# A nanobody against L-threonylcarbamoyladenylate synthase

A phenylalanine in a loop of the target was the most distinctive residue of this site, with nanobody side chains gathered around its ring. The target was L-threonylcarbamoyladenylate synthase from Thermoplasmata, possibly a single domain of it. All structures and outcomes here came from a structural model, so they are plausible predictions that no experiment has checked.

Target sequence: MVKLDFYRAIDALKNGNIIVYPTDTLYGLGADIYNDDAVRKVFIIKNRSFDNPLSVAVSNIDEIDKIAFLNEKSRGLAEAFLPGGLTIILKKRNVISDVVTAGLNKVAVRIPDNKVALELLSRFGPLTATSANIHGKKTPFIIKDILMQFKKDDISEYLDIGKICGKPSTIVDASGENIKIVRLGVVSEKDILDAI

Starting nanobody: QVQLQESGGGLVQAGGSLRVSCAASGRTSDISIMAWFRQAPGKEREFLAAMFSDGGAYYGDSVRGRFTISRDYAKNSVDLQLDGLRPEDTAVYYCAARLYDSSSYFTPRKYYWGQGTQVTVSS

Here is the predicted structure of the unmutated complex.
């Protein structure tokens, strides 16, 4: 039986360090979104361009409302599909720094359908949500492969639940007047249109 | 449209310093990022530093600790202070700007580029 150490993961996050945590799609790199230095570490260890914004994971819909603006349509999407495989791009509130969003006035948010992720997010707060891979390299499905891809000190803690190989989330932009499907994933276009 | 004009390049001895400046004109209120890049002969263009609208900065690995990006609000310019210069810093230094974009969050963004300013570091 795998014993997950939420205390060590949360302690690492409080110290501005990076963790690996599970989601319903892939393992993600987690940093405190309110710590710009921690967010910069995510970009550095991934070799990710400064102008490629990160997604944010939260524990519930009320937490979305603290970092972004929900309207009737986007709230409907959130209620219908979250927790789950939908990422919603929303107009951001000023609490979200430009480092996270690469200078955009939007933020991509999700609520992962994973009990470990939800407990972590509920106990600590919002985290970065990006796949645990270096830019241009294969996305790992198990912690062993993540450990081999990253340098020893890049990641402080791992919440290991075995193999994760889920399909990508569907991405919608709900930051404007109209809903725009950016990428189709596990949530179909028909289901999105029916929910709005 | 945004127009960018770099200045402040020149010849400097190793260990020395230069300040390069990028003045923006046109749709400057729509700029979300001002950034500096460089390109040495025979090499790919390299990211150096970026300045976000909220005043945050981000630095590339090769120049972290040696270069400092700053904004001059009065001149509507973004400057890069180049300290501890080495011969391998010899390159054309380019200013770039990205506008706020109503397109997808994850879609690559178009940059406006300046003409560049030459920095030459002698040994």
């Amino acid at each position: 039986m795998v014993k997950l150490d939420f205390y060590r993961a949360i302690d690492a996050l409080k110290n501005g360090n990076i963790i690996v945590y599970p989601t319903d799609t892939l393992y993600g790199l987690g940093a405190d979104i309110y710590n710009d230095d921690a967010v910069r570490k995510v970009f550095i260890i991934k070799n990710r361009s400064f102008d490629n914004p990160l997604s944010v994971a939260v524990s519930n819909i009320d937490e979305i409302d603290k970092i972004a603006f929900l309207n009737e349509k986007s709230r409907g999407l959130a209620e219908a599909f979250l927790p789950g495989g939908l990422t919603i791009i929303l107009k951001k509130r000023n609490v979200i720094s430009d480092v996270v969003t690469a200078g955009l006035n939007k933020v991509a948010v999700r609520i992962p359908d994973n009990k470990v992720a939800l407990e972590l997010l509920s106990r600590f707060g919002p985290l970065t949500a990006t796949s645990a891979n270096i830019h241009g390299k294969k996305t790992p499905f198990i912690i062993k492969d993540i450990l081999m891809q990253f340098k020893k000190d890049d990641i402080s803690e791992y919440l290991d639940i075995g193999k994760i190989c889920g399909k990508p989330s569907t991405i919608v932009d709900a930051s404007g007047e109209n809903i725009k499907i950016v990428r189709l994933g596990v949530v179909s276009e028909k289901d999105i249109l029916d929910a709005i | 449209q945004v127009q960018l004009q770099e200045s402040g390049g020149g010849l400097v001895q190793a260990g020395g310093s230069l300040r390069v400046s990028c003045a923006a004109s046109g749709r400057t209120s729509d700029i979300s990022i001002m950034a500096w890049f460089r390109q040495a002969p025979g090499k790919e263009r390299e990211f150096l530093a970026a300045m976000f609208s909220d005043g945050g900065a981000y630095y590339g690995d090769s120049v972290r600790g040696r270069f400092t990006i700053s904004r001059d609000y009065a001149k509507n310019s973004v400057d890069l202070q180049l300290d501890g210069l080495r011969p391998e810093d010899t390159a054309v230094y380019y200013c770039a700007a990205r506008l706020y974009d109503s397109s997808s969050y994850f879609t690559p963004r178009k940059y406006y580029w300046g003409q560049g300013t030459q920095v030459t570091v002698s040994s």

Residues are numbered sequentially along each chain, without an antibody numbering scheme.

That phenylalanine was target F50. In the starting design it was surrounded by binder I33 from CDR1, F37 and F47 from the framework, and A50, F52 and Y58 from CDR2. CDR2 also met target R40, F43, D98, V99, A102 and G103. In CDR3, binder Y105 lay against target P53, I89, L104 and K106 through A108, binder F106 reached target A108 and I171, and binder Y111 hydrogen-bonded to target D51.

Each trial made a substitution in the current lead, the best design up to that point, and was compared with it.

## Trial 1: S104R

S104R, in CDR3, ranked worse than the starting design. The serine had only grazed target V182, and the arginine found no lasting partner. A long, positively charged side chain may have been awkward at this edge of the interface, but so small a change in contacts did not explain the drop.

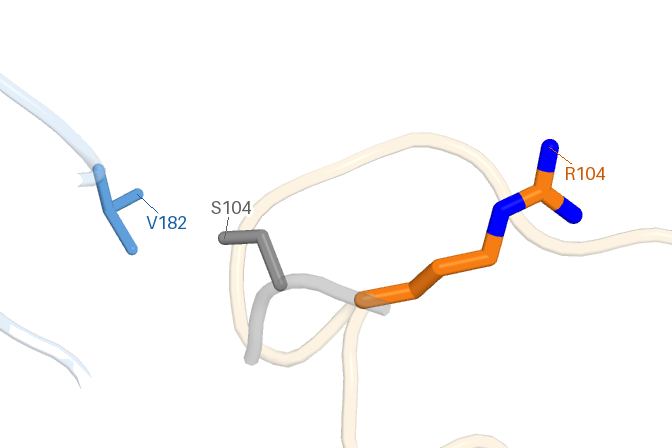
Binder S104R near target V182, with the old side chain in gray, the new one in orange and target residues in blue. Only one of the repeated predictions is pictured each time, with dashes for its possible hydrogen bonds; the text follows the consensus of the predictions, so the two can differ.

## Trial 2: A50N

With A50N in CDR2, the design ranked far worse. Binder A50 had rested its methyl group against target F50, whereas the asparagine variant could not be placed on the target with confidence. A larger, polar amide probably fitted badly in this hydrophobic space, where it would give up water and find little to hydrogen-bond with.

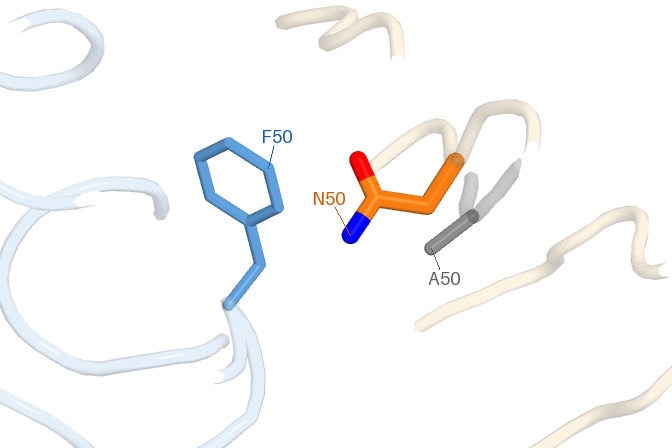
Binder A50N beside target F50.

## Trial 3: R98E

The CDR3 substitution R98E ranked far worse. Binder R98 had hydrogen-bonded to the backbone of target A102, and with glutamate the model produced no reliable complex. Arginine can donate hydrogen bonds to backbone carbonyls, while the shorter, negatively charged glutamate cannot. Losing that donor was a likely cause, although the charge reversal may also have mattered.

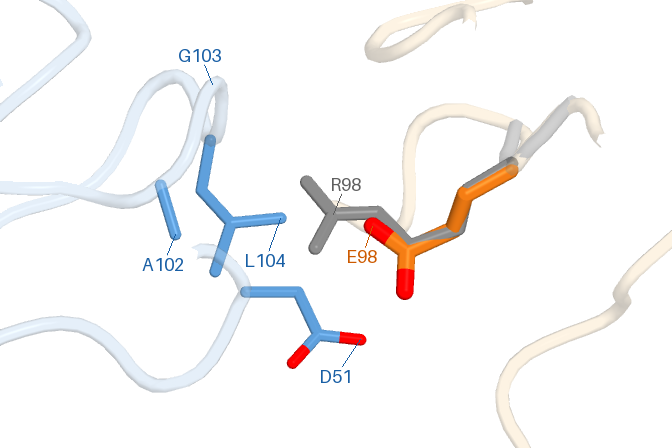
Binder R98E, with the variant overlaid on the earlier design's pose, near target D51, A102, G103 and L104.

## Trial 4: A57T

A57T, in CDR2, ranked better and became the current lead. Both alanine and threonine hydrogen-bonded to target R40 through their own backbone, so the local contact was unchanged. Farther away, binder Y100 began to pack against target N105. Threonine favors an extended backbone and may have steadied this part of CDR2, though the contacts gave no direct reason for the gain.

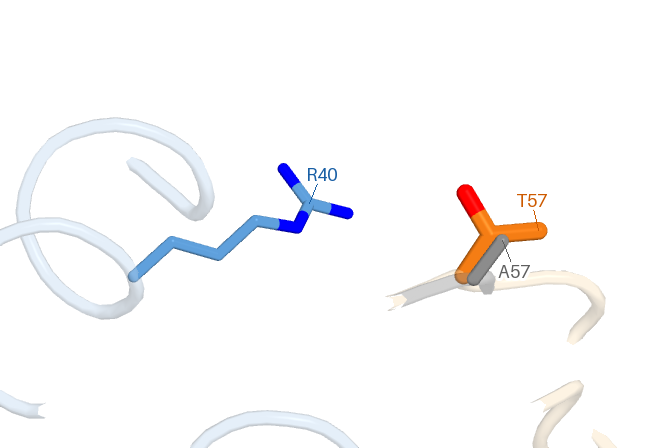
Binder A57T next to target R40.

## Trial 5: Y58F

At the next CDR2 position, Y58F ranked better and was carried forward together with T57. The phenylalanine packed against target R40, F43 and F50, just as the tyrosine had. Only the hydroxyl was removed, and it had shown no hydrogen bond to the target. A wholly nonpolar ring was probably easier to bury among the target's aromatic side chains.

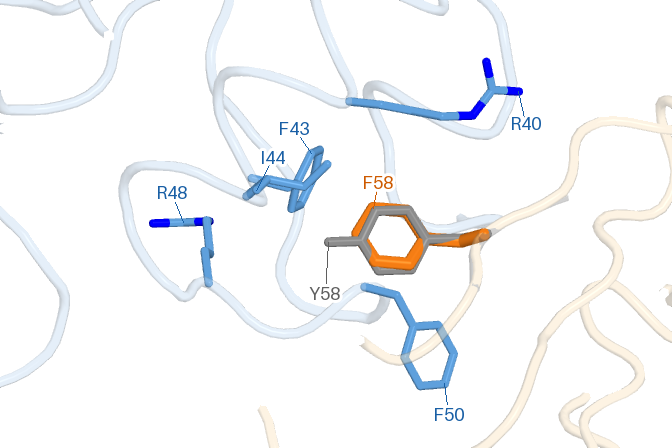
Binder Y58F among target R40, F43, I44, R48 and F50.

## Trial 6: F52V

F52V, also in CDR2, ranked far worse than the current lead. The ring of binder F52 had covered target D98, V99, A102 and G103, but valine reached only D98. Binder F106 also lost its packing on target V182.

Some contacts appeared elsewhere: binder A35 met target F50, binder F58 met target V99, and binder Y105 hydrogen-bonded to the backbone of target L54. They did not make up the difference. Valine seemed too small to span this surface.

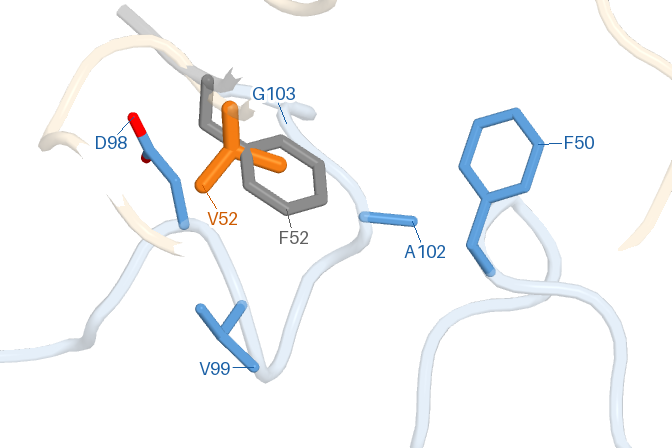
Binder F52V with target F50, D98, V99, A102 and G103.

## Trial 7: F52W

The larger ring of F52W ranked worse, though the fall was smaller than with valine. Tryptophan kept the packing on target D98, V99 and A102 but lost G103, while binder Y105 again bonded to the backbone of target L54. An aromatic face apparently preserved much of the fit, but the wider indole may have been unable to settle as closely as phenylalanine.

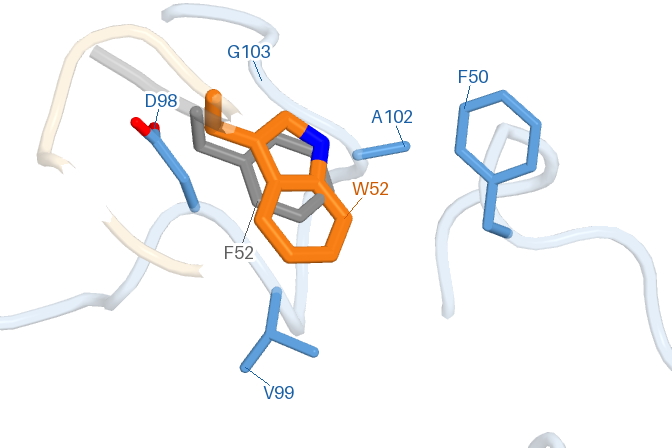
Binder F52W with target F50, D98, V99, A102 and G103.

## Trial 8: F58V

F58V left the design ranking worse. Valine in this CDR2 position still touched target R40 and F50 but no longer reached F43. In CDR3, binder F106 came away from target V182, and binder Y105 gained the bond to the backbone of target L54. Taken with Y58F, this suggested that the position needed the reach of a ring as well as a nonpolar surface.

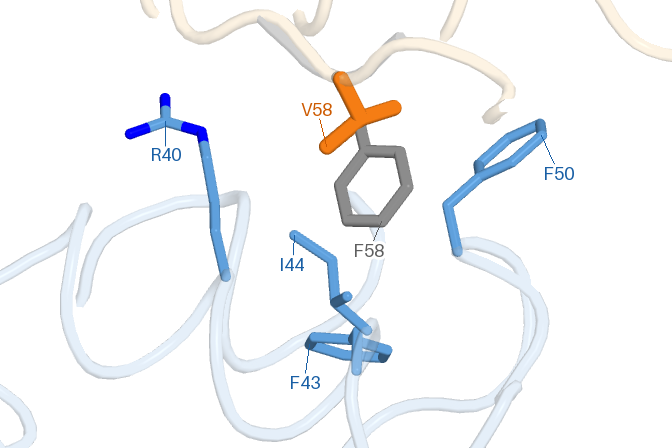
Binder F58V among target R40, F43, I44 and F50.

## Trial 9: F52I

With F52I, the design ranked far worse. Isoleucine packed on target D98 and V99 but missed A102 and G103, and binder D54 lost the hydrogen bond from its own backbone to target D98. New packing of binder F58 on target V99 did not compensate, nor did hydrogen bonds from binder Y100 to target D98 and from binder Y105 to the backbone of target L54.

Every replacement at position 52 had lost target G103, and the two that also lost A102 fared worst. This pointed to a need for a flat ring of the right size, beyond simple hydrophobicity.

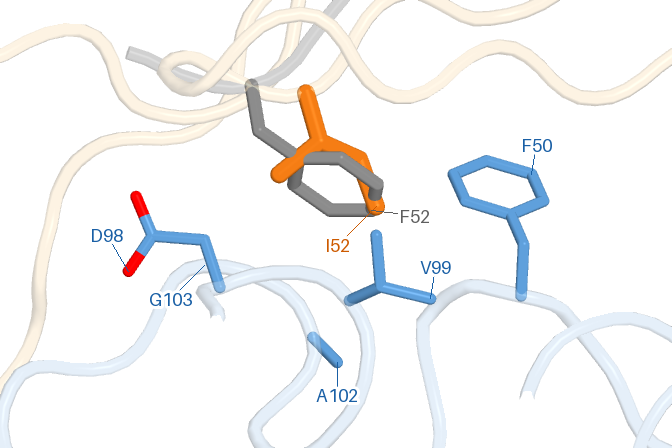
Binder F52I with target F50, D98, V99, A102 and G103.

## Trial 10: S103D

S103D, in CDR3, ranked about the same, and the current lead kept its serine. That serine had only brushed target K106 and K180, and the aspartate made no persistent contact. Nearby lysines might have offered a salt bridge, but none formed, perhaps because the side chain stayed in solvent.

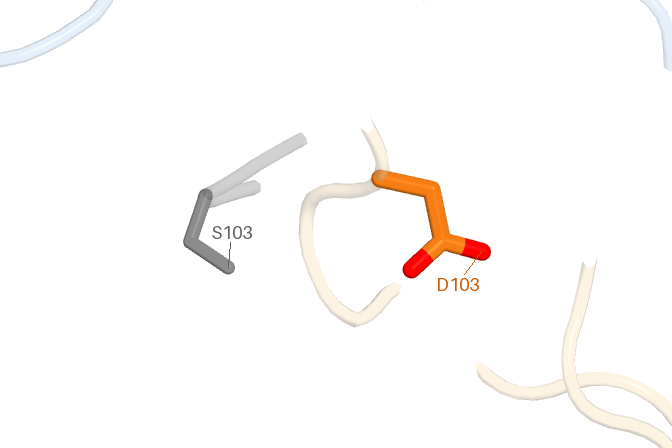
Binder S103D, with the old binder overlaid on the new pose and no target residue close enough to draw.

## Trial 11: G56F

The CDR2 substitution G56F ranked far worse. Glycine had sat just within reach of target R40 and V99, and phenylalanine packed against both, as well as target D36. Binder F58 also gained target V99, and binder Y100 a hydrogen bond to target D98.

However, binder D54 lost its hydrogen bonds and packing with target D98 and ended up near the like charge of target D36. The ring probably displaced the CDR2 turn, or removed a backbone shape that glycine adopts easily. The added packing came at the expense of an existing polar attachment.

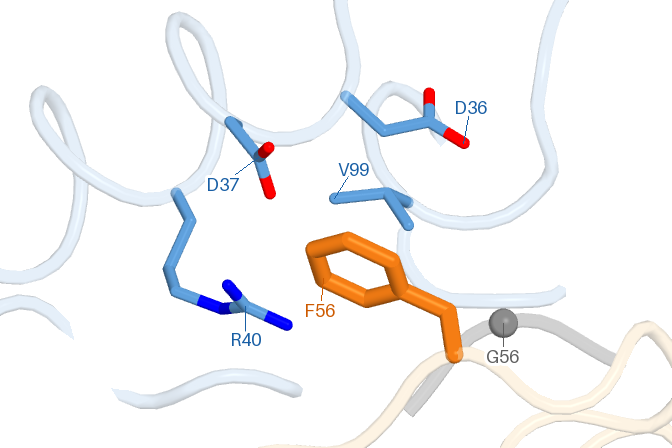
Binder G56F near target D36, D37, R40 and V99.

## Trial 12: S102V

S102V, in CDR3, ranked better and joined T57 and F58 in the current lead. The serine's backbone had hydrogen-bonded to target K106, whereas valine showed no consistent target contact in this comparison. The contacts therefore did not account for the improvement. One possibility was that the branched side chain restricted the loop to a useful shape.

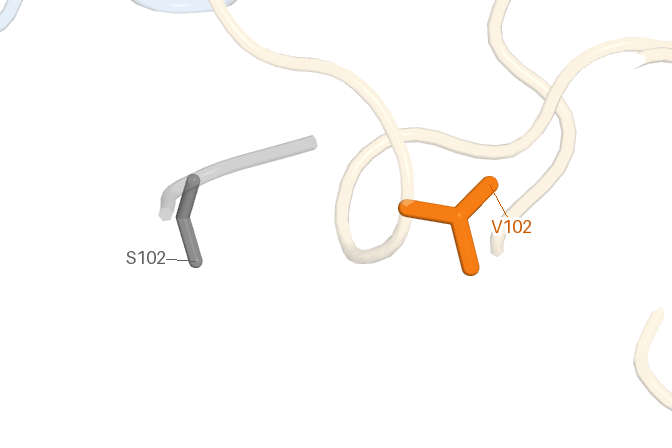
Binder S102V, with the old binder overlaid on the new pose and no target residue near enough to be shown.

## Trial 13: F106V

F106V made no clear difference to the ranking and was not kept. This CDR3 phenylalanine had packed on target I89, I171 and V182, while valine retained only V182. Meanwhile, binder S32 came to pack on target G103. Unlike the rings at binder positions 52 and 58, this one could shrink without evident cost, which suggested that its hydrophobic patch was a secondary part of the site.

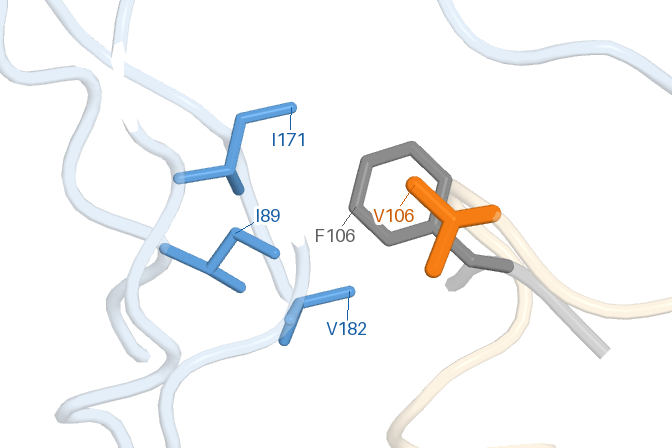
Binder F106V near target I89, I171 and V182.

## Trial 14: S32G

In CDR1, S32G ranked better and became part of the current lead. Serine and glycine each made only glancing contact with target G103, so the visible changes lay around them. Binder I33 gained packing on target A102, and binder R98 and Y100 both gained packing on target L104. Removing the side chain, or freeing the backbone, may have let CDR1 and CDR3 settle closer to this target loop.

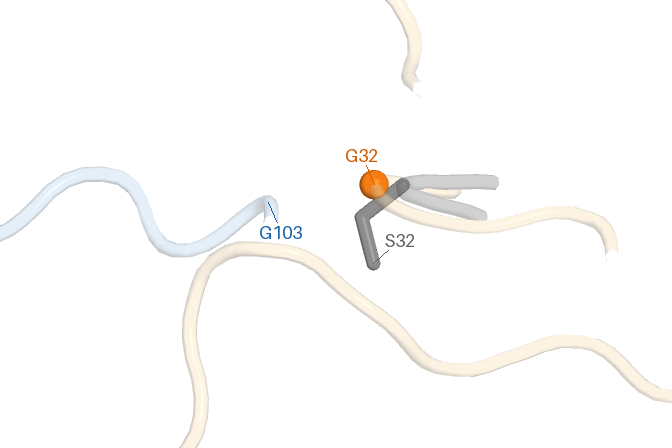
Binder S32G beside target G103.

## Trial 15: S104D

S104D ranked level with the current lead, which stayed unchanged. Neither serine nor aspartate held a contact with the target from this CDR3 position. Arginine had ranked worse here in the starting design, so the position may have tolerated short side chains better than a long, positive one. The contacts could not separate an effect of size from one of charge.

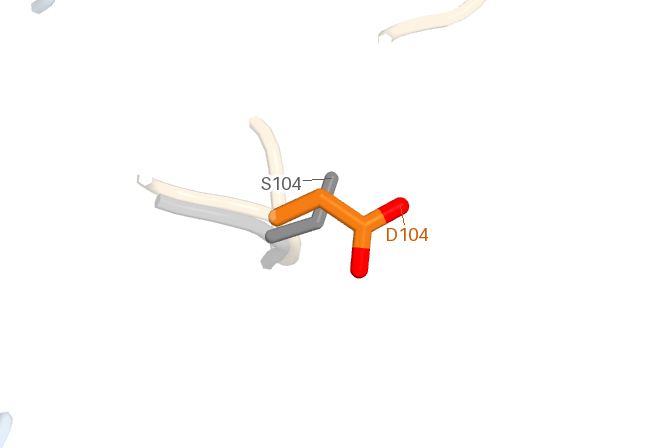
Binder S104D, with no target residue close enough to draw.

## Trial 16: Y100Q

With Y100Q in CDR3, the ranking was essentially unchanged, and tyrosine was retained. Binder Y100 had packed on target L104 and N105 and formed a backbone-to-backbone hydrogen bond with N105. Glutamine lost L104 but kept both interactions with N105, and binder Y105 picked up its bond to the backbone of target L54. The aromatic ring thus appeared dispensable.

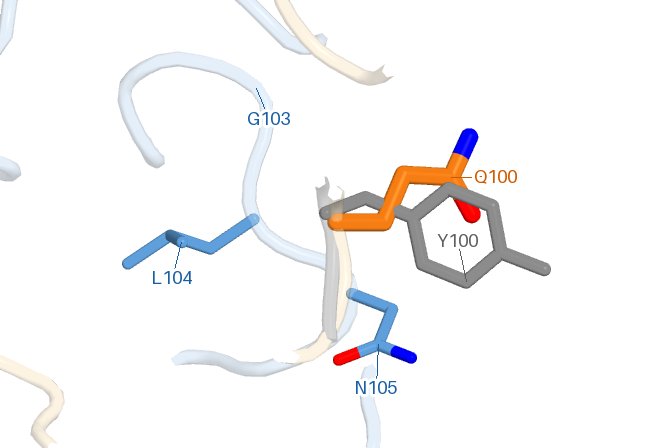
Binder Y100Q along target G103, L104 and N105.

## Trial 17: R109H

R109H ranked about the same and was not carried forward. In CDR3, binder R109 had hydrogen-bonded to target N52 and the backbone of target D51, while histidine only skimmed target L104. Elsewhere, binder Y105 bonded to the backbone of target L54 and binder F106 packed on target A108. Those gains may have offset the loss, or the arginine's bonds may have added little over bonds to water.

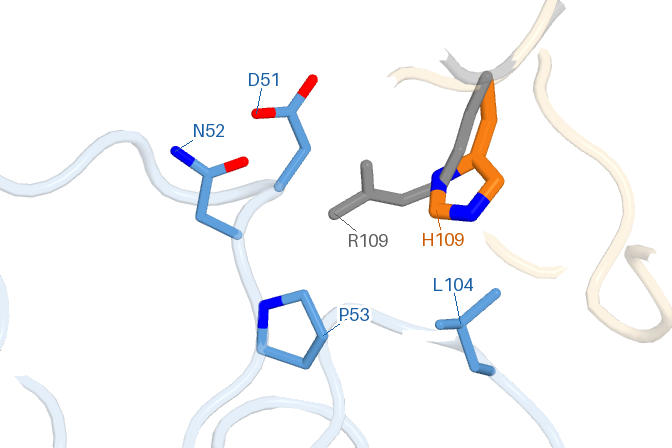
Binder R109H near target D51, N52, P53 and L104.

## Trial 18: Y100P

Y100P ranked worse than the current lead. Proline kept the packing on target L104 and the backbone-to-backbone bond with target N105, but no longer packed on N105. Contacts of binder Y105 with the target L54 backbone and of binder F106 with target A108 appeared as well.

Since glutamine had been tolerated, losing the aromatic ring was an unlikely explanation. The missing N105 packing, or proline's constraint on the CDR3 backbone, fitted both results better.

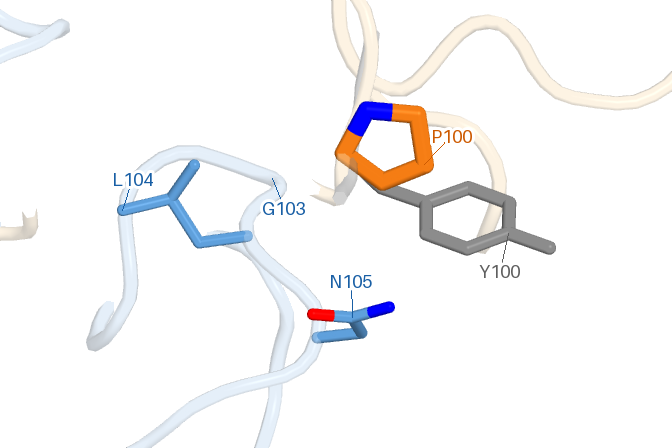
Binder Y100P along target G103, L104 and N105.

## The resulting design

The best design was the lead from trial 14, carrying S32G+A57T+Y58F+S102V. It ranked far better than the start, and its interface was predicted with confidence.

Final nanobody: QVQLQESGGGLVQAGGSLRVSCAASGRTSDIGIMAWFRQAPGKEREFLAAMFSDGGTFYGDSVRGRFTISRDYAKNSVDLQLDGLRPEDTAVYYCAARLYDVSSYFTPRKYYWGQGTQVTVSS

In this model, binder S53 joined D54 in hydrogen-bonding to target D98, and binder R98 bonded to the backbones of both target D51 and A102. The backbone of binder V102 bonded to target K106, a contact that had not held steady in trial 12.

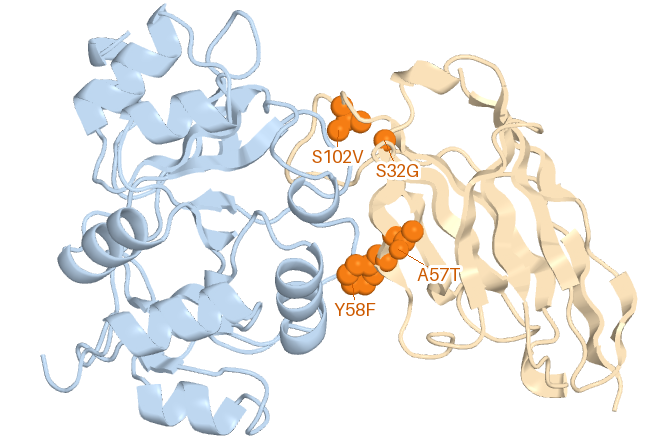
The whole final complex, with the target in pale blue, the binder in pale orange and the side chains that differ from the start as orange spheres.

## What this target wants from a binder

The predictions favored a hydrophobic enclosure for target F50, built from binder I33, F37, F47, A50 and F58. Of these, only positions 50 and 58 were varied. Alanine was strongly preferred to asparagine at 50, and phenylalanine, reaching target F43, was preferred to tyrosine or valine at 58.

Across target D98, V99, A102 and G103, the model favored phenylalanine at binder 52, with the neighboring S53 and D54 bonded to target D98. It also favored arginine at binder 98 as a donor to the target backbone. Binder Y105 packed broadly around target P53, I89 and A108, but its importance was not tested.

Around these contacts, the favored residues were glycine at binder 32 and 56, threonine at 57 and valine at 102, probably for their effects on loop shape. Binder positions 103, 106 and 109 each tolerated the replacement tried, as did 100 with glutamine and 104 with aspartate.

The predictions argued against a polar amide beside target F50, an acid at binder 98, smaller aliphatic residues at 52 or 58, tryptophan at 52, a bulky ring at 56, proline at 100 and arginine at 104. Overall, they favored small adjustments that preserved the central fit over added bulk.